Substitutions in a minibinder against a bacterial VapC family toxin

The target was a bacterial VapC family toxin from a type II toxin-antitoxin system.

Target sequence: MSSYLLDSDVIISFLRGEDKTINLLEDLEKIAGVPATSPICIAEVQAGVKPGEEERTNNFLDSLKIYVLDRKIANKAGEYIREYKRKGVTLLLPDALIAATCTINNIPLATYNTKHYPMPEIKFVQSFLK

Starting binder sequence: SKTLSDEEWDELQALLDRIEDPNDNAAFALLKRLTAILDPEVQLSILYRARLAGQIREQQRRRARERERRQ

Structure prediction before any mutation:
Amino acid sequence: MSSYLLDSDVIISFLRGEDKTINLLEDLEKIAGVPATSPICIAEVQAGVKPGEEERTNNFLDSLKIYVLDRKIANKAGEYIREYKRKGVTLLLPDALIAATCTINNIPLATYNTKHYPMPEIKFVQSFLK
Amino acid sequence: SKTLSDEEWDELQALLDRIEDPNDNAAFALLKRLTAILDPEVQLSILYRARLAGQIREQQRRRARERERRQ
Repeated sequence: MSSYLLDSDVIISFLRGEDKTINLLEDLEKIAGVPATSPICIAEVQAGVKPGEEERTNNFLDSLKIYVLDRKIANKAGEYIREYKRKGVTLLLPDALIAATCTINNIPLATYNTKHYPMPEIKFVQSFLK
Repeated sequence: SKTLSDEEWDELQALLDRIEDPNDNAAFALLKRLTAILDPEVQLSILYRARLAGQIREQQRRRARERERRQ
């Protein structure tokens, strides 16, 4: 596995020093390359930064690969929203963009909130599942 | 891309020893500067491992304090 995308909940958990996430990321580092994230996740993390946390937060984010949002990802996110709306499921734009990033780049998603990603083609990093 | 001099390699080793403190932002900033000449993917790998190691070390220190309090 050459890369995997950290959802914002995983990044926040790591920055808080939560043992489970630290141990899971340590195990992943032994078998995988540099983890990645999305500008969407960066925005969500930055929105919750408190005074005195800025430098440490930015240092961690600076160590991650970033999959930028381009036209293909934007189109795919819109397709997801339209498809799931027809099924009676409202996808939030941030979740659809994260899912589209994973689909277009063919990379798994590390998240604790799999219910946010009902698409069957989304691959989850298994160690983060219960 | 360019390689690091012997002196720069020695500085990098000293920084890796310091980086185990996750709150030592100055050590991390210097690590970023010294590794900036490397391929971007290699630099990210070093920086990520450094942040991960710092959190693991802090976890270990916290667990050691908990064991001492229970004794």

None of these binders was made or assayed, so all structures and binding effects are predictions.

The first variant, Asn23Val with Glu41Pro, was a poorer predicted binder than the starting design, which served as the reference. Binder Asn23 and Glu41 had only grazed target Arg56 and Val34, respectively, and the variant could not be placed reliably on the toxin. Proline may have disturbed the binder's third helix.

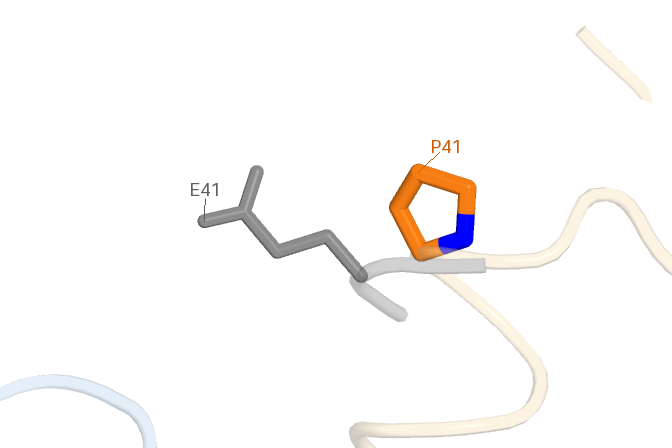
Glu41Pro is overlaid on the reference pose, with the old side chain gray, the new one orange, and no target residue (blue in other close-ups) near enough to draw. In every panel, a dashed line is a polar contact in that particular model; some don't hold up in repeat predictions, and the text doesn't count them.

The calculation strongly disfavored Phe28His with Arg49Phe. Binder Phe28 had rested against target Asn59, and binder Arg49 had formed a salt bridge with target Glu29. No dependable binding mode emerged, perhaps partly because phenylalanine cannot pair with a carboxylate.

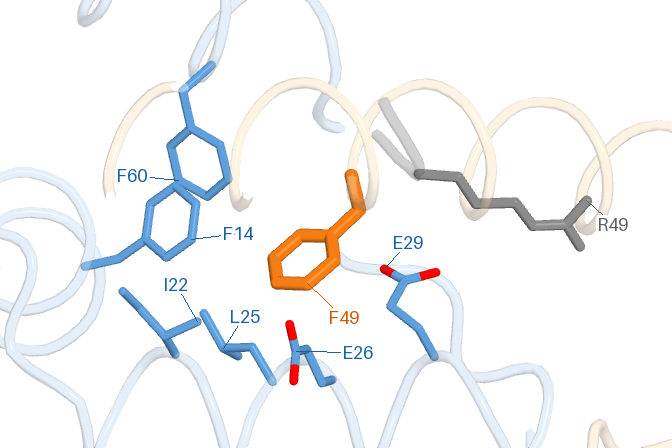
Arg49Phe is shown with target residues including Leu25, Glu26 and Glu29.

Asn25Glu with Leu52Pro gave a much poorer predicted binder, whose position on the target was uncertain. Binder Asn25 had hydrogen-bonded to target Glu55 and Asn59, while binder Leu52 had lain against target Phe14, Leu25, Glu26 and Glu29. Proline probably disrupted the main binding helix, and the new glutamate may have repelled target Glu55.

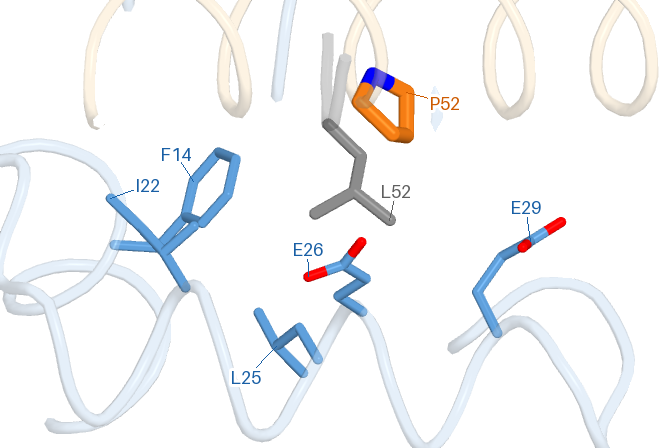
Leu52Pro is overlaid on the reference pose beside target Phe14, Ile22, Leu25, Glu26 and Glu29.

Asn25Phe with Tyr48Phe was strongly favored and became the reference. In the binder's second helix, Phe25 gave up the asparagine's hydrogen bonds and lay against target Glu55 and Arg56. Binder Phe48 kept the tyrosine's contacts with target Glu29, Pro35, Phe60 and Leu64. Shedding a hydroxyl may have suited that largely nonpolar patch, since burying a polar group is costly, but neither substitution was tried alone.

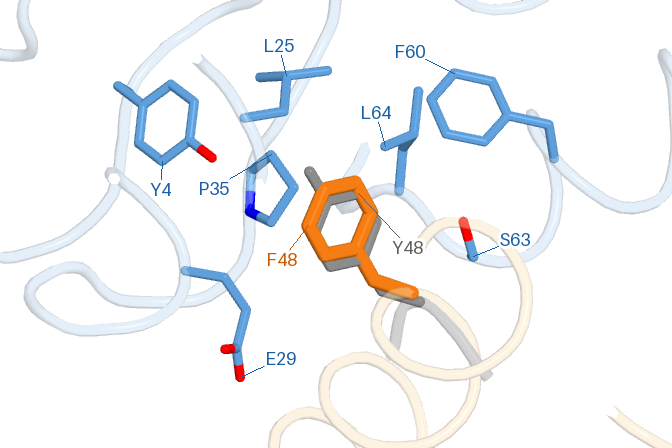
Tyr48Phe is shown with target residues including Glu29, Pro35, Phe60 and Leu64.

Combining Glu41Asp and Gln55Met produced a far poorer predicted binder. Binder Glu41 had formed a salt bridge with target Lys65, and binder Gln55 had touched target Phe14 and Ile22 while hydrogen-bonding to the Phe14 backbone. Aspartate has less reach and methionine lacks the amide, but without a reliable model of the complex, the cause remained unclear.

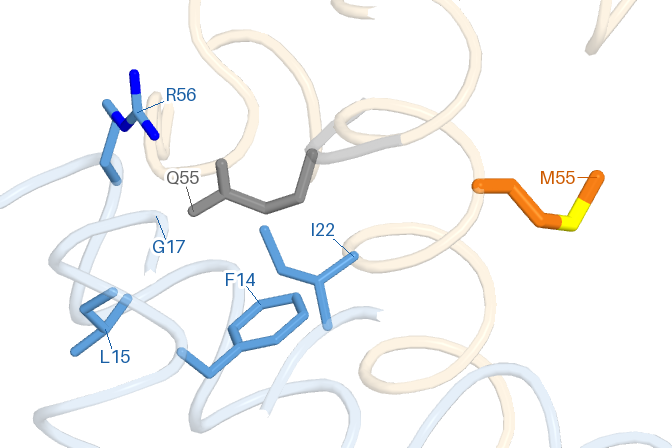
Gln55Met is overlaid on the reference pose near target Phe14, Leu15, Gly17, Ile22 and Arg56.

Leu47Arg with Ile56Phe was heavily disfavored. Binder position 47 still touched target Ser63, whereas position 56 switched from target Glu26 to Ile22. Farther away, binder Pro22 and Phe25 lost contact with target Arg56, and binder Phe28 with target Asn59. Although other contacts formed, the larger side chains may have shifted how the binder sat.

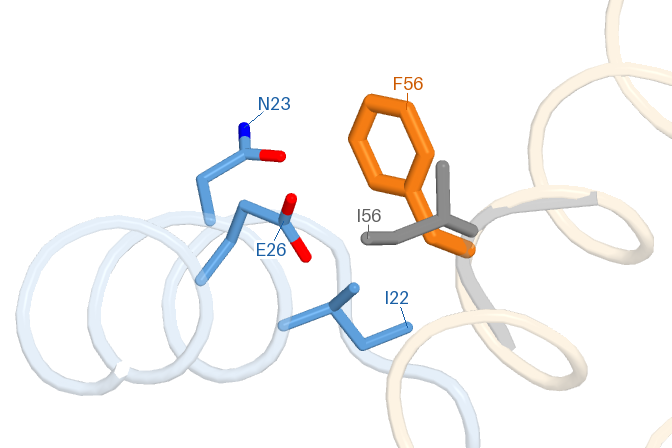
Ile56Phe is shown with target Ile22, Asn23 and Glu26.

Ile37Lys with Arg51Phe made a better predicted binder, and both substitutions were carried forward. Binder position 37, in a loop, had no lasting target contact before or after. Binder Arg51 had touched target Asn59 and Phe60, and the new ring also reached target Phe14, Leu15 and Arg56. Binder Lys32 gained a hydrogen bond to target Asn59. Removing a positive charge near target Arg56 may have helped, as may the broader packing, though the loop substitution could also have contributed.

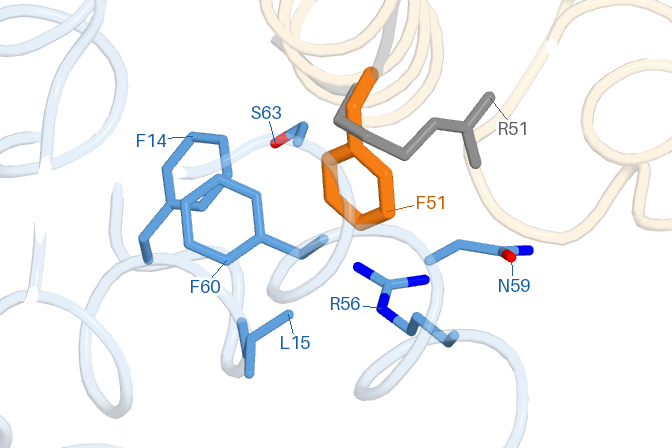
Arg51Phe is shown with target Phe14, Leu15, Arg56, Asn59, Phe60 and Ser63.

The variant carrying Ile56His and Glu58Asp was a much poorer predicted binder. Binder His56 stayed against target Glu26 and added a hydrogen bond to it. The shorter Asp58 lost the salt bridge to target Arg56, which also lost its hydrogen bond with binder Gln55. A new hydrogen bond was thus no guarantee of improvement.

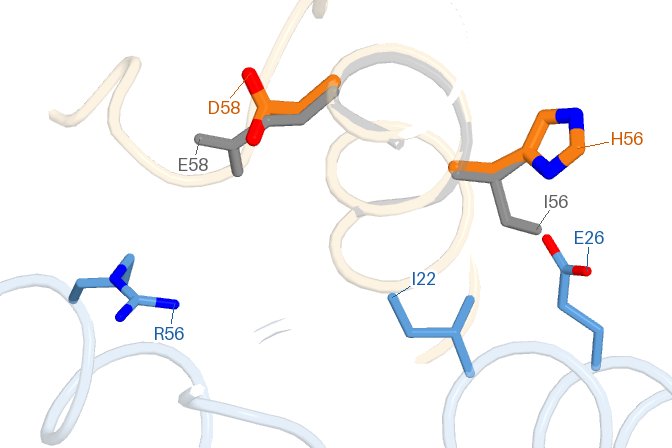
Ile56His and Glu58Asp are shown with target Ile22, Glu26 and Arg56.

The calculation favored Phe51Gln with Arg57Gly, making this variant the reference. Binder Gln51 retained only target Phe14 and Phe60 as partners, and binder position 57 had no persistent contact in either form. Binder Phe48 gained contacts with target Leu25 and Leu64, so the helix may have settled more comfortably. The links from binder Gln55 and Glu58 to target Arg56 disappeared here too, suggesting that their loss alone did not explain the preceding result.

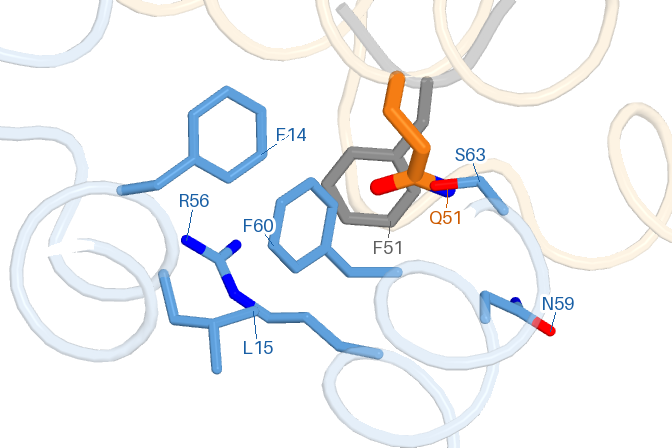
Phe51Gln is shown with target residues including Phe14, Arg56 and Phe60.

Glu41Trp with Phe48Asn was strongly disfavored and yielded no trustworthy complex. Binder Phe48 had nestled among target Leu25, Glu29, Pro35, Phe60 and Leu64, a patch that a small polar asparagine would probably fill badly. Tryptophan also removed the binder charge that had paired with target Lys65.

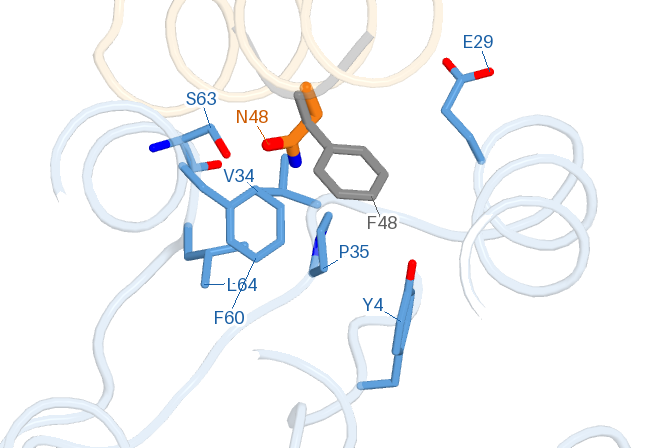
Phe48Asn is overlaid on the reference pose among target residues including Pro35, Phe60 and Leu64.

Gln43His with Arg49Lys left predicted binding about the same, and the reference was kept. Binder position 43 made no stable target contact either way. Binder Lys49 preserved both the packing and the salt bridge with target Glu29, suggesting that either positive side chain could serve.

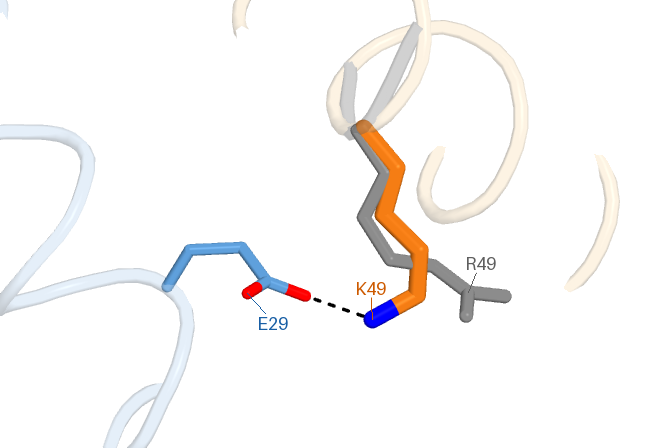
Arg49Lys is shown with target Glu29.

Glu41Asp with Arg49Lys was neither favored nor disfavored. Binder Lys49 again paired with target Glu29, while binder Asp41 lost the salt bridge to target Lys65 and only brushed the surface. That bridge therefore appeared dispensable in this reference.

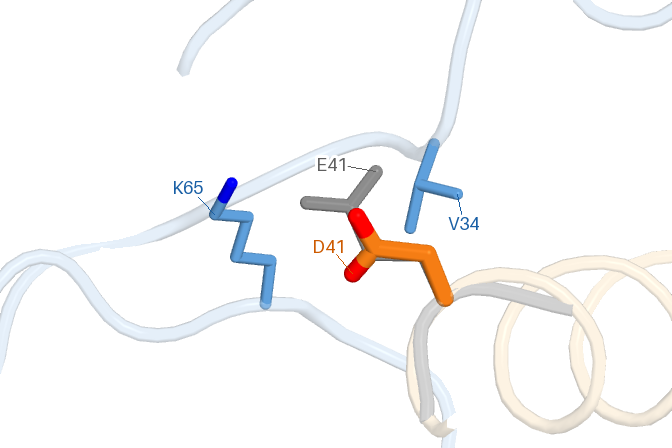
Glu41Asp is shown with target Val34 and Lys65.

Phe25Met with Leu52Ile gave a comparable predicted binder and was not adopted. Binder Met25 touched target Glu55 and Arg56, as the ring had. Binder Ile52 kept target Phe14, Leu25 and Glu26 as neighbors but lost Glu29. Both positions seemed to tolerate another sizable nonpolar side chain.

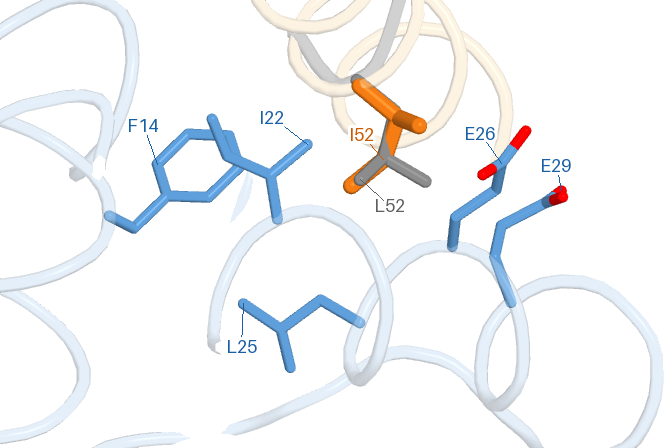
Leu52Ile is shown with target Phe14, Ile22, Leu25, Glu26 and Glu29.

The calculation was indifferent to Leu44Ile with Gln55Met, so the reference stood. Binder Ile44 exchanged target Val34 and Ser63 for Pro35, keeping Leu64 and Lys65. Binder Met55 lost the backbone hydrogen bond to target Phe14 but added packing against target Leu15 and Arg56, which may have compensated. Gln55Met and Glu41Asp, strongly disfavored together earlier, had now each been tolerated with another partner on a different reference, a sign that context mattered.

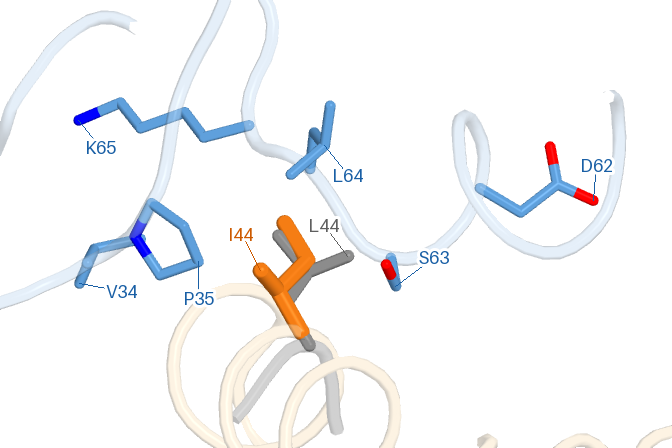
Leu44Ile is shown with target residues including Val34, Pro35, Leu64 and Lys65.

A far poorer predicted binder resulted from Ser45Ala with Gln55Asp. Binder position 45 only skimmed target Val34 in either form. Binder Asp55 gained a salt bridge to target Arg56 but lost the hydrogen bond to the target Phe14 backbone. Because methionine had been tolerated without that bond, a likelier cost was placing a charge against the target's nonpolar Phe14 and Ile22.

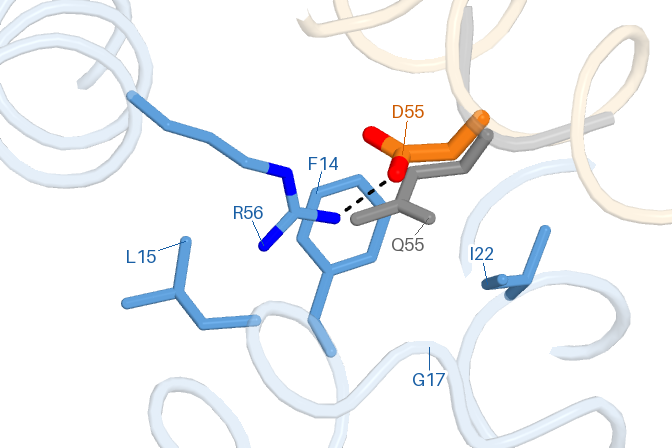
Gln55Asp is shown with target Phe14, Leu15, Gly17, Ile22 and Arg56.

Arg49Lys with Gln51Glu made little difference to predicted binding and was not kept. Binder Lys49 maintained the bridge to target Glu29. Binder Glu51 still touched target Phe14 and Phe60, adding contact with target Asn59 and a hydrogen bond to the Phe60 backbone. That bond may have offset the cost of bringing a charge into the interface.

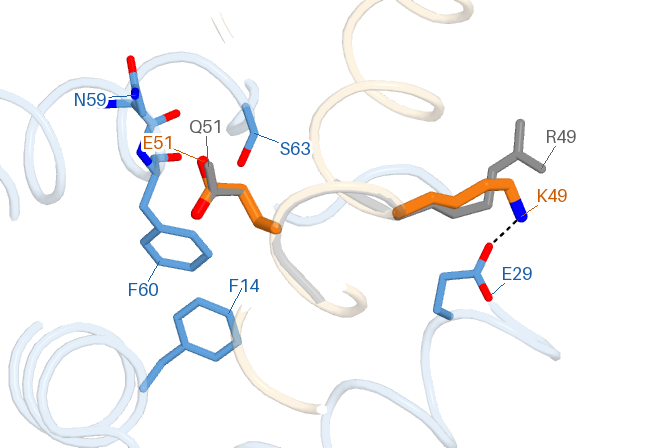
Gln51Glu and Arg49Lys are shown with target Phe14, Glu29, Asn59, Phe60 and Ser63.

Leu44Tyr with Leu47Phe was disfavored by the calculation. Binder Tyr44 lost contact with target Val34, while binder Phe47 remained against target Ser63. Hydrogen bonds from binder Lys32 to target Asn59 and from binder Gln59 to target Asn23 also disappeared, suggesting that the bulky rings nudged the binder out of place.

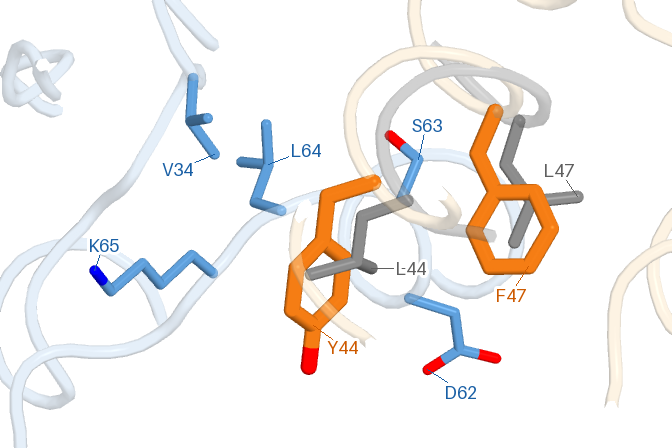
Leu44Tyr and Leu47Phe are shown with target Val34, Asp62, Ser63, Leu64 and Lys65.

The best design overall carried Asn25Phe, Ile37Lys, Tyr48Phe, Arg51Gln and Arg57Gly. It was a far better predicted binder than the starting design, with a confidently modelled interface.

Final binder sequence: SKTLSDEEWDELQALLDRIEDPNDFAAFALLKRLTAKLDPEVQLSILFRAQLAGQIGEQQRRRARERERRQ

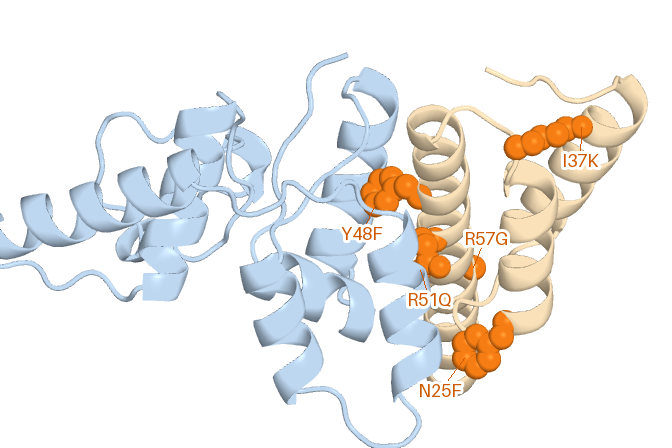
The final complex is shown with the target pale blue, the binder pale orange and the side chains that differ from the start as orange spheres.

For this target, the predictions favored a nonpolar core along the binder's third helix: Phe48 against target Leu25, Pro35, Phe60 and Leu64, flanked by leucine or isoleucine at binder positions 44 and 52, with Leu47 and Ile56 retained. Binder position 25 suited phenylalanine or methionine. Binder position 51 did best with glutamine or glutamate, and position 55 with uncharged glutamine or, in one context, methionine. Around this core, positive binder side chains met acidic target residues: Lys32 with Asp62, arginine or lysine at 49 with Glu29, and Arg62 and Arg63 with Asp19, although of these only position 49 was varied.

The predictions disfavored binders with proline in the third helix, a small polar residue at 48, phenylalanine at 49, aspartate at 55, or larger side chains at 44, 47 and 56. Because substitutions always came in pairs, each of these preferences remained an inference.